The target is a putative acyl carrier protein from Gammaproteobacteria: MSDKSQLVELQKQVAEMLNKDAIDADTPLGELGVDSLNVVEVILICEQIYTDVSDPEALIFDEFTTLRDMDAQLLEASDNFA

The starting binder is a nanobody (VHH): QVQLVESGGGLVQPGGSLRLSCVASGFSISVYAMNWFRQAPGKEREFVAGVTGVGGTTYYADSVKGRFTVSRDDAKNTVYLQMNSLKPEDTGVYYCKRASKFSSNGLWGQGTQVTVSS

Here is the predicted structure of the unmutated complex.
């Protein structure tokens, strides 16, 4: 099943966190204003949306990662039984 | 084992071109942003160019926009950096990097030397 609704919800909640009307799923997190100080909020948002992933803090992402990349990694994490 | 291996560096005159390759092994690059950094002697590594994992969006440091092109070939597990109109200030060791957590070292290659000199 496609999980496009999870990515759309991730975009919405991260945009709200950043006080933006909308954000693009393909823009690097650093360009959106995500950094080491607020990344914890992004992780918490991922925990709320991707309930099949037991440890989203194990994700590999930084200022060069996009929300689309994170969505793909989260979907892989639920399949790989990490 | 998980590694990145860069190649394609060399000595080139100002205005010249080089194409760097970064081959990944031990993991698939498909869901990770892949970036190029460079480091001149006595300086910190600086971002050069990157390409996102799934969407394939490219982005560049201002100093290289219009001259460098980053691309990926996920089937070959390889990232490329085409460098045109090279300048002496482009001299340095160029490193390939996979996306990493904000607070971690990440996965880096060994680097490939690019020297732009008359």
């Amino acid at each position: 099943m496609s999980d496009k609704s999870q990515l759309v919800e991730l975009q919405k909640q991260v945009a709200e966190m950043l006080n933006k009307d909308a954000i693009d799923a393909d823009t690097p997190l650093g360009e959106l204003g995500v950094d080491s100080l607020n990344v914890v909020e992004v992780i918490l948002i991922c925990e709320q949306i991707y309930t099949d992933v037991s440890d989203p803090e194990a994700l590999i992402f930084d200022e060069f990662t996009t929300l689309r990349d994170m969505d793909a990694q989260l979907l892989e994490a639920s399949d790989n039984f990490a | 084992q998980v590694q990145l291996v860069e190649s394609g560096g060399g000595l080139v005159q100002p205005g010249g071109s080089l194409r760097l390759s970064c081959v990944a092994s031990g993991f698939s690059i498909s869901v990770y942003a892949m970036n190029w950094f460079r480091q001149a002697p006595g300086k910190e590594r600086e971002f050069v160019a990157g390409v996102t994992g799934v969407g394939g969006t490219t982005y560049y440091a201002d100093s290289v926009k219009g001259r460098f092109t980053v691309s990926r070939d996920d089937a070959k597990n390889t990232v490329y950096l085409q460098m045109n109109s090279l300048k002496p200030e482009d001299t340095g060791v160029y490193y390939c990097k996979r996306a990493s957590k904000f607070s971690s070292n990440g996965l880096w290659g060994q680097g490939t030397q690019v020297t732009v000199s008359s």

Residues are numbered sequentially along each chain, not by an antibody scheme. Every outcome rests on a computed assessment of predicted structures; nothing is measured.

The site centers on the target's loop from I60 to T66 and the helix after it. Binder residues A33 and N35 in CDR1 join framework F37 and F47 around target F64. Binder V31 and Y32 meet the helix at Q73, while the CDR2 backbone hydrogen-bonds to target D69. In CDR3, K97 forms a salt bridge with target D62, and F102 lies between the central loop and target V34, D35, S36 and V39.

Each step alters the incumbent, the best design so far. Changes always refer to binder residues.

## Step 1: S104G

In this binder, S104G leaves predicted binding about the same. Neither serine nor glycine at this CDR3 position makes lasting contact with the target. The starting design remains the incumbent.

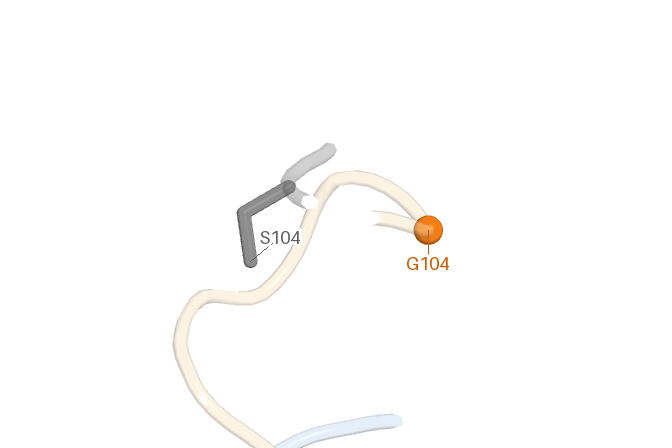
S104G, with the old binder laid onto the new pose, old side chain gray and new orange; target residues, blue in close-ups, are too distant to appear. Each close-up shows one of several predicted models, with close polar atoms joined by dashes; the text goes by what most predictions agree on, which may be fewer bonds.

## Step 2: G55R, S100G, K101P

Note on G55R, S100G and K101P: predicted binding goes up sharply. R55 gains a salt bridge with target D26 and rests against target R68, despite their like charges. G100 keeps a backbone hydrogen bond to target D62, though the backbone-to-backbone one is lost. P101 gives up lysine's contacts with target E57 and A58 and only grazes I60 to D62.

Flexible glycine beside rigid proline may help shape CDR3, but no single change can take the credit. All three carry forward.

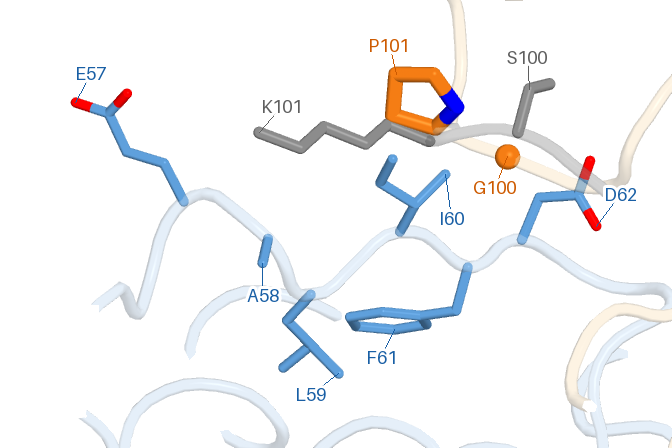
K101P and S100G beside target residues E57 to D62.

## Step 3: V31I, N35D, Y59F

Once V31I, N35D and Y59F are introduced, the modelled interaction weakens greatly. I31 and F59 keep their predecessors' contacts. D35 still meets target F64 but brings a negative charge near target D62, while binder G100 loses its bond to D62 and binder F102 loses some packing. Repulsion is a plausible cause, though not isolated here. The incumbent stays.

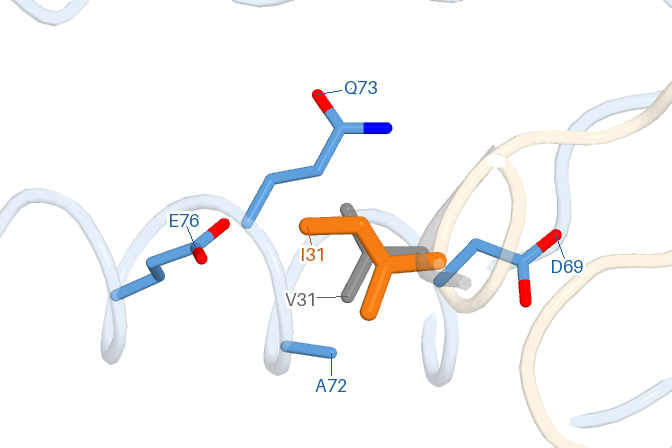
V31I with target D69, A72, Q73 and E76.

## Step 4: G53A

Following G53A, the target is expected to be bound less well than by the incumbent. The backbone hydrogen bond to target D69 survives, and the new methyl touches that same residue. Added contact may mean crowding where a backbone approaches the target so closely. Glycine stays.

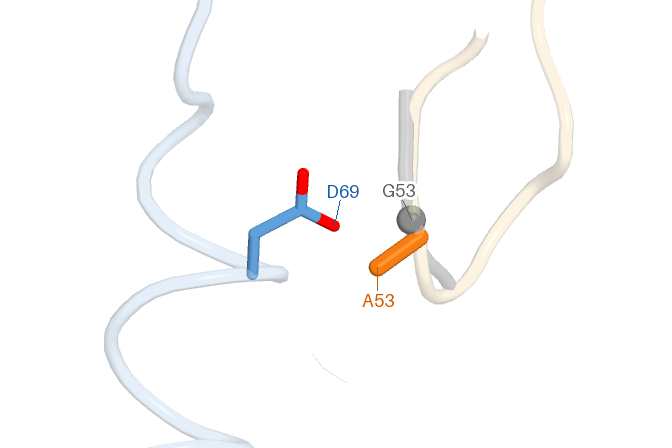
G53A next to target D69.

## Step 5: V54G, P101L, F102I

In terms of predicted binding, V54G, P101L and F102I make the binder far inferior to the incumbent. The variant cannot be placed reliably, so its contacts are unknown. The changes remove the valine that rests on target R68, the proline's constraint and the aromatic ring beside target F61; any of these could matter.

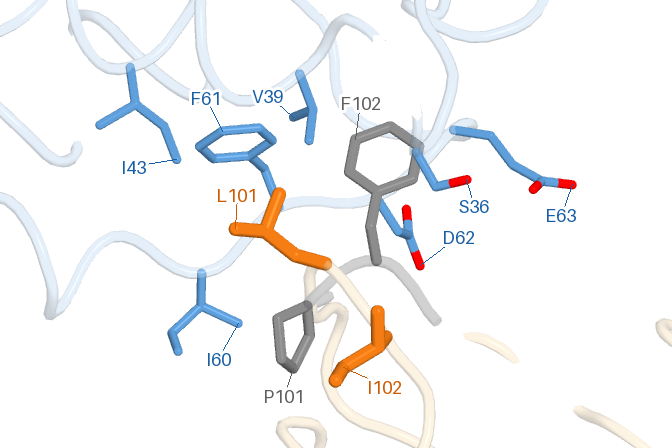
F102I and P101L near target S36, V39 and I60 to E63.

## Step 6: Y59M, P101Y

In this binder, Y59M with P101Y reduces predicted binding. M59 keeps contact with target P28 and adds F64, and Y101 leans on target D62, which proline only brushes. Binder F102, however, loses target E63. The new contacts may come at the cost of how CDR3 sits, and neither change is kept.

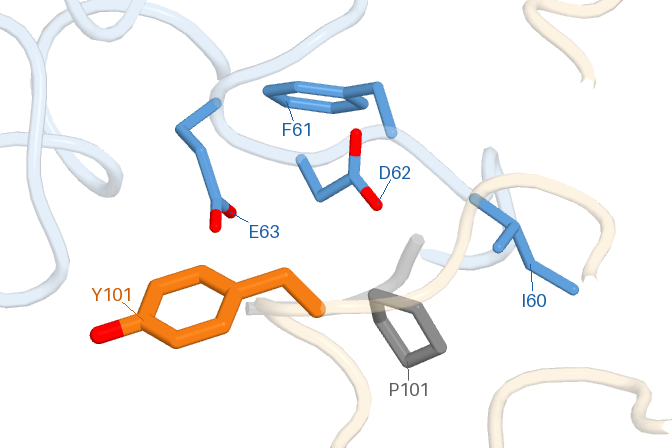
P101Y beside target I60 to E63.

## Step 7: N35L

Note on N35L: computed binding goes down steeply. Asparagine sits against target F64, whereas the leucine variant has no dependable placement. A hydrophobic side chain might seem a natural partner for phenylalanine, but this spot apparently depends on asparagine's compact shape or polar amide.

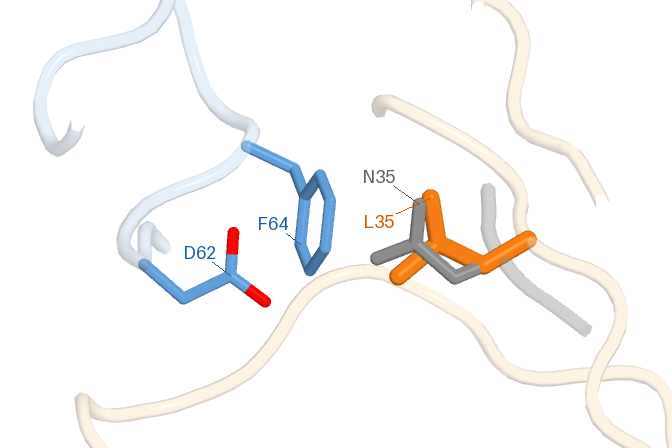
N35L with target D62 and F64.

## Step 8: R55K

Once R55K is introduced, the predicted interaction weakens. Lysine preserves the salt bridge with target D26 but no longer lies against target R68. That lost packing may contribute; at least, a positive charge alone does not reproduce arginine's effect. The incumbent stands.

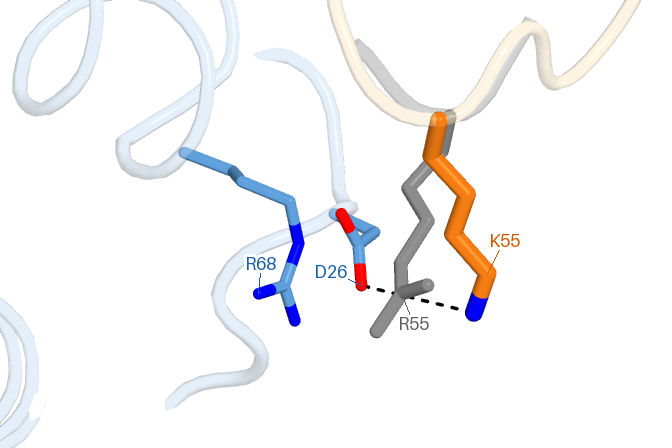
R55K with target D26 and R68.

## Step 9: G100W, F102R

Following G100W and F102R, the target is predicted to be bound far worse than by the incumbent. No trustworthy arrangement emerges. Tryptophan may not fit where glycine's backbone bonds to target D62, and arginine brings charge to a partly hydrophobic patch around target V39 and F61.

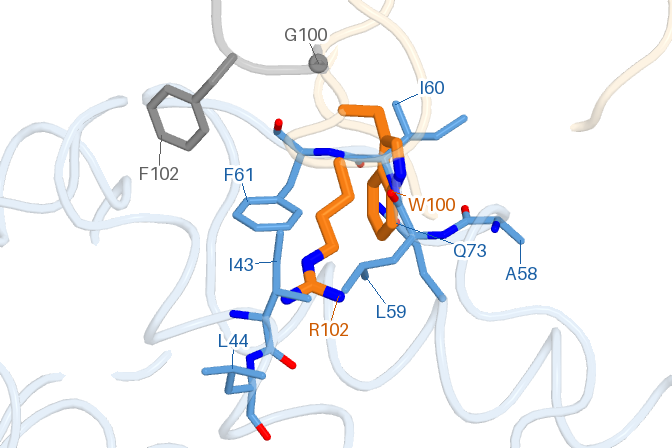
F102R and G100W, laid onto the earlier design's pose, near target I43, L44, A58 to F61 and Q73.

## Step 10: Y32R, N35G

For binding the target, Y32R and N35G are expected to leave the binder far inferior to the incumbent. The modelled complex is too uncertain to read. Losing tyrosine's packing against target I60 and Q73, or asparagine's against target F64, could each be responsible.

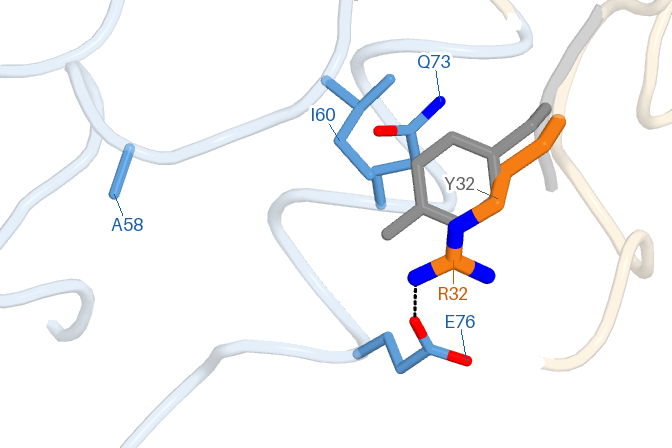
Y32R with target A58, I60, Q73 and E76.

## Step 11: V54I, P101S, F102V

In this binder, V54I, P101S and F102V reduce computed binding. I54 keeps valine's contacts and adds target A72, while S101 reaches target A58. V102 retains only target F61 from the broad surface that phenylalanine covers, and loses the backbone bond to it. That loss probably outweighs the gains, although the changes are not separated.

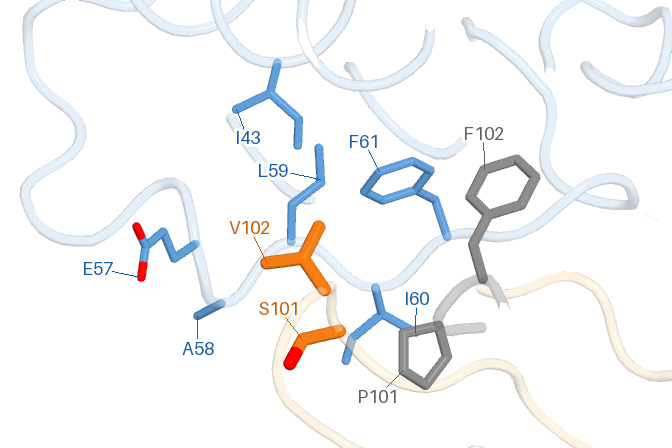
F102V and P101S near target I43 and E57 to F61, with the old binder laid onto the new pose.

## Step 12: G53V, V54P

Note on G53V and V54P: predicted binding falls a long way. In the incumbent, both backbones hydrogen-bond to target D69; the variant finds no convincing position. Valine adds bulk where even alanine is disfavored, and proline has no backbone NH to donate, so the grip on D69 plausibly suffers.

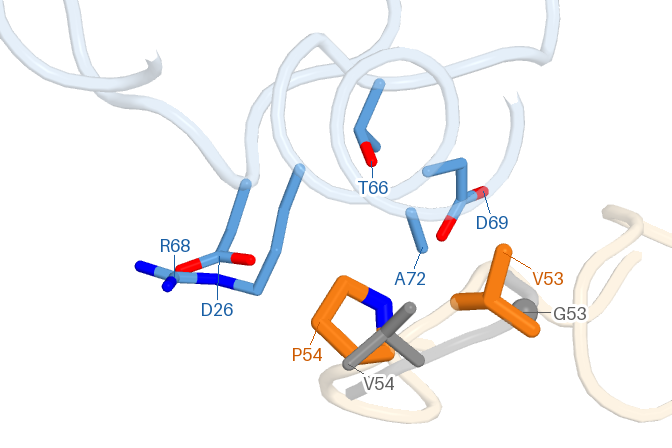
V54P and G53V, laid onto the earlier design's pose, near target D26, T66, R68, D69 and A72.

## Step 13: S104G

Once S104G is introduced into the present incumbent, the modelled interaction strengthens. Position 104 has no lasting target contact before or after, so contacts do not explain the gain. The same change is neutral in step 1, which suggests that its effect depends on the rest of the binder, perhaps nearby G100 and P101. G104 carries forward.

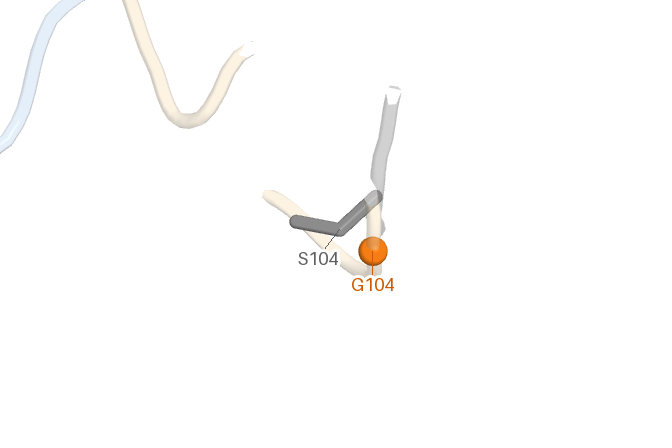
S104G, with no target residue near enough to be drawn.

## Step 14: A33D, R55L

Following A33D and R55L, the target is expected to be bound much less well than by the incumbent. The new contacts cannot be established. Aspartate puts a charge where alanine meets the ring of target F64, likely a costly place to bury one, and leucine cannot form arginine's salt bridge with target D26.

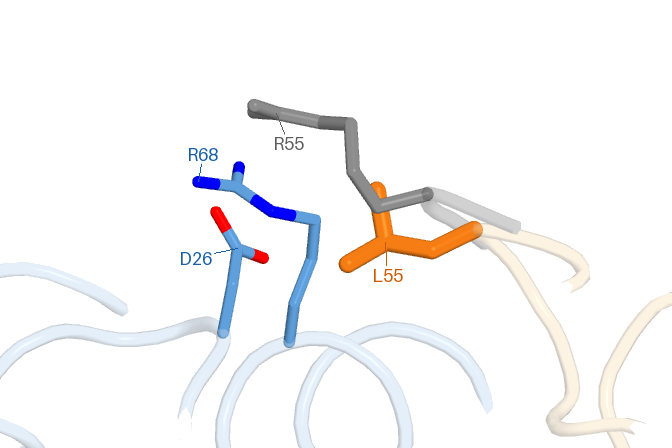
R55L with target D26 and R68.

## Step 15: P101V

In terms of predicted binding, P101V makes the binder far inferior to the incumbent. Proline only skims the target, whereas valine's backbone bonds to that of target F61, and binder F102 loses its own such bond. Binder G100 gains a backbone bond to target D62, and F102 reaches target L29.

This reshuffling suggests that proline serves by holding its neighbors in position. P101 stays.

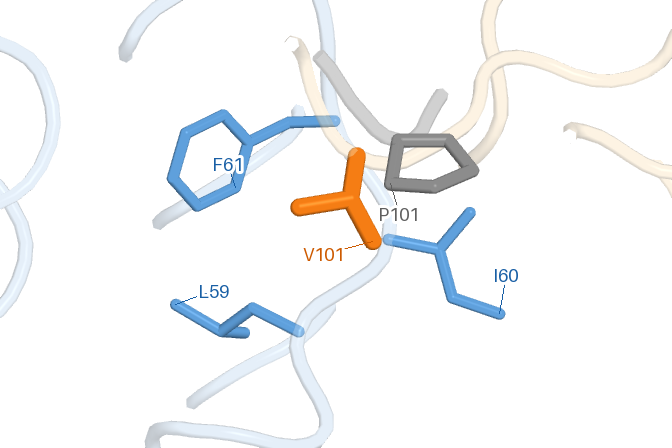
P101V beside target L59, I60 and F61.

## Step 16: Y32M, G100F

In this binder, Y32M with G100F greatly reduces predicted binding, and the complex has no reliable geometry. Methionine replaces the ring that meets target I60 and Q73, while phenylalanine adds bulk by target D62. As in step 9, a large residue at position 100 is suspect but not tested alone.

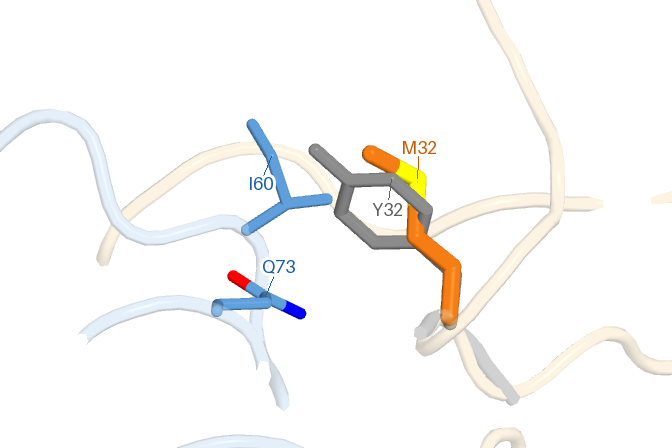
Y32M with target I60 and Q73.

## Step 17: Y32R, G53D

Note on Y32R and G53D: computed binding drops heavily. Without a credible placement, only the old contacts offer clues. Tyrosine's packing is again removed, and D53 would bring a carboxylate toward target D69, inviting both repulsion and crowding.

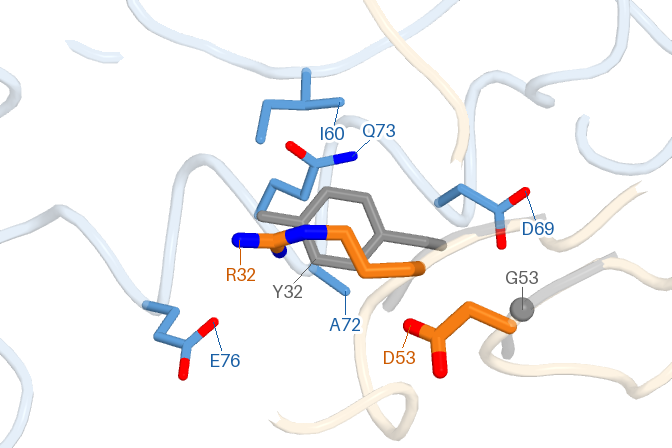
Y32R and G53D near target I60, D69, A72, Q73 and E76.

## Step 18: R55A, F102Y

Once R55A and F102Y are introduced, the predicted interaction strengthens. Y102 keeps most of phenylalanine's packing and the backbone bond to target F61, and adds a hydrogen bond to the backbone of target V34. A55 still touches target D26 but gives up the salt bridge, along with arginine's like-charge contact with target R68. Binder Y59 shifts from target D26 and P28 to F64.

The new hydroxyl, relief of repulsion or both may be responsible. Both changes carry forward.

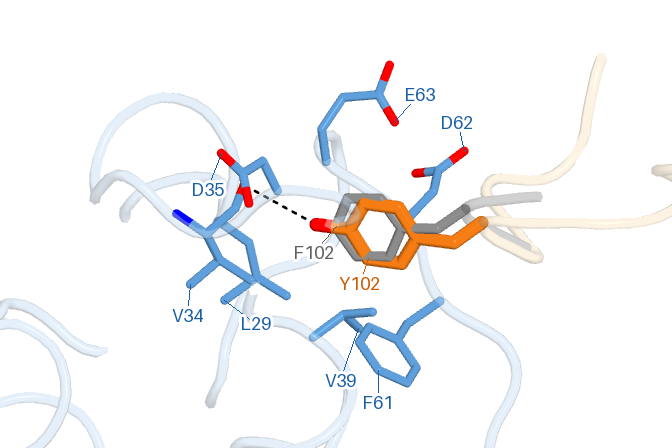
F102Y among target L29, V34, D35, V39 and F61 to E63.

## Step 19: V31A

Following V31A, the target is predicted to be bound far worse than by the incumbent. Alanine keeps the backbone hydrogen bond to target Q73 but loses valine's packing against A72 and Q73. Binder Y32 and A99 gain contacts around target I60, yet G100 and Y102 lose their backbone bonds to target D62 and F61, respectively. Valine's hold on the helix seems to help seat CDR3 as well, and it stays.

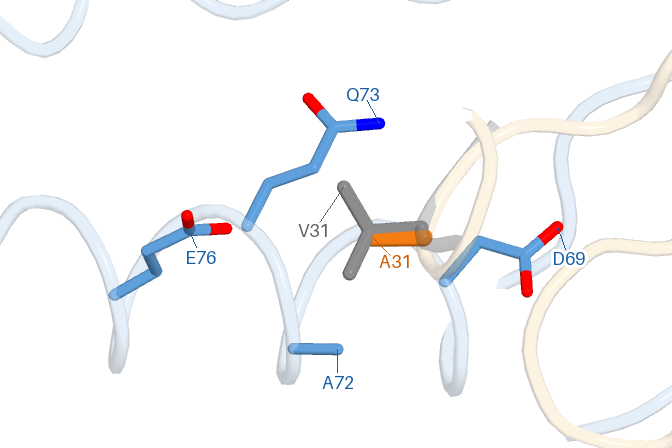
V31A with target D69, A72, Q73 and E76.

## What the target wants

The best design comes from step 18 and carries G55A, S100G, K101P, F102Y and S104G relative to the start. It is predicted to bind far better than the starting nanobody, through a confidently modelled interface.

Its sequence is: QVQLVESGGGLVQPGGSLRLSCVASGFSISVYAMNWFRQAPGKEREFVAGVTGVAGTTYYADSVKGRFTVSRDDAKNTVYLQMNSLKPEDTGVYYCKRAGPYSGNGLWGQGTQVTVSS

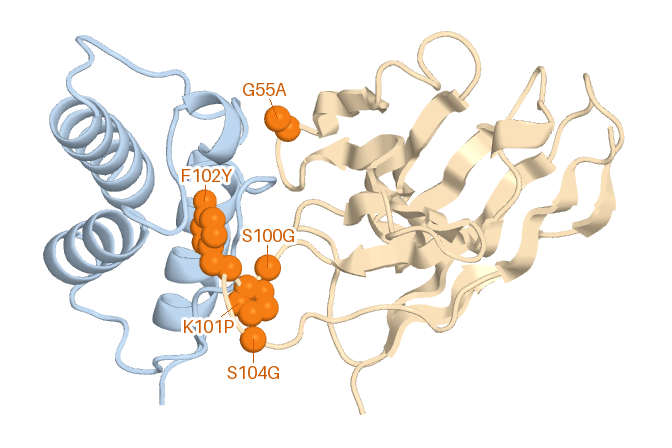
The final complex, target pale blue and binder pale orange, with side chains that differ from the start as orange spheres.

The predictions favor a snug, uncharged cradle for target F64, built from binder A33, N35, F37, F47 and Y59. Along the target's helix, they favor valine at binder position 31 against A72 and Q73, probably tyrosine at 32, and glycine at 53, whose backbone joins that of V54 in bonding to target D69. Binder position 55 need not supply a salt bridge, at least alongside Y102.

In CDR3, the favored arrangement is glycine at 100, proline at 101 and an aromatic ring at 102, where tyrosine can also bond to the backbone of target V34. Glycine at 104 helps in that setting without steady target contact. Binder K97 pairs with target D62, though no step tests it.

The predictions argue against adding bulk at binder position 53, shrinking V31, or replacing N35 or P101. On the less certain evidence of combined changes, they also disfavor acidic residues facing target D62, F64 or D69, large side chains at binder position 100, and loss of the ring at 32 or 102.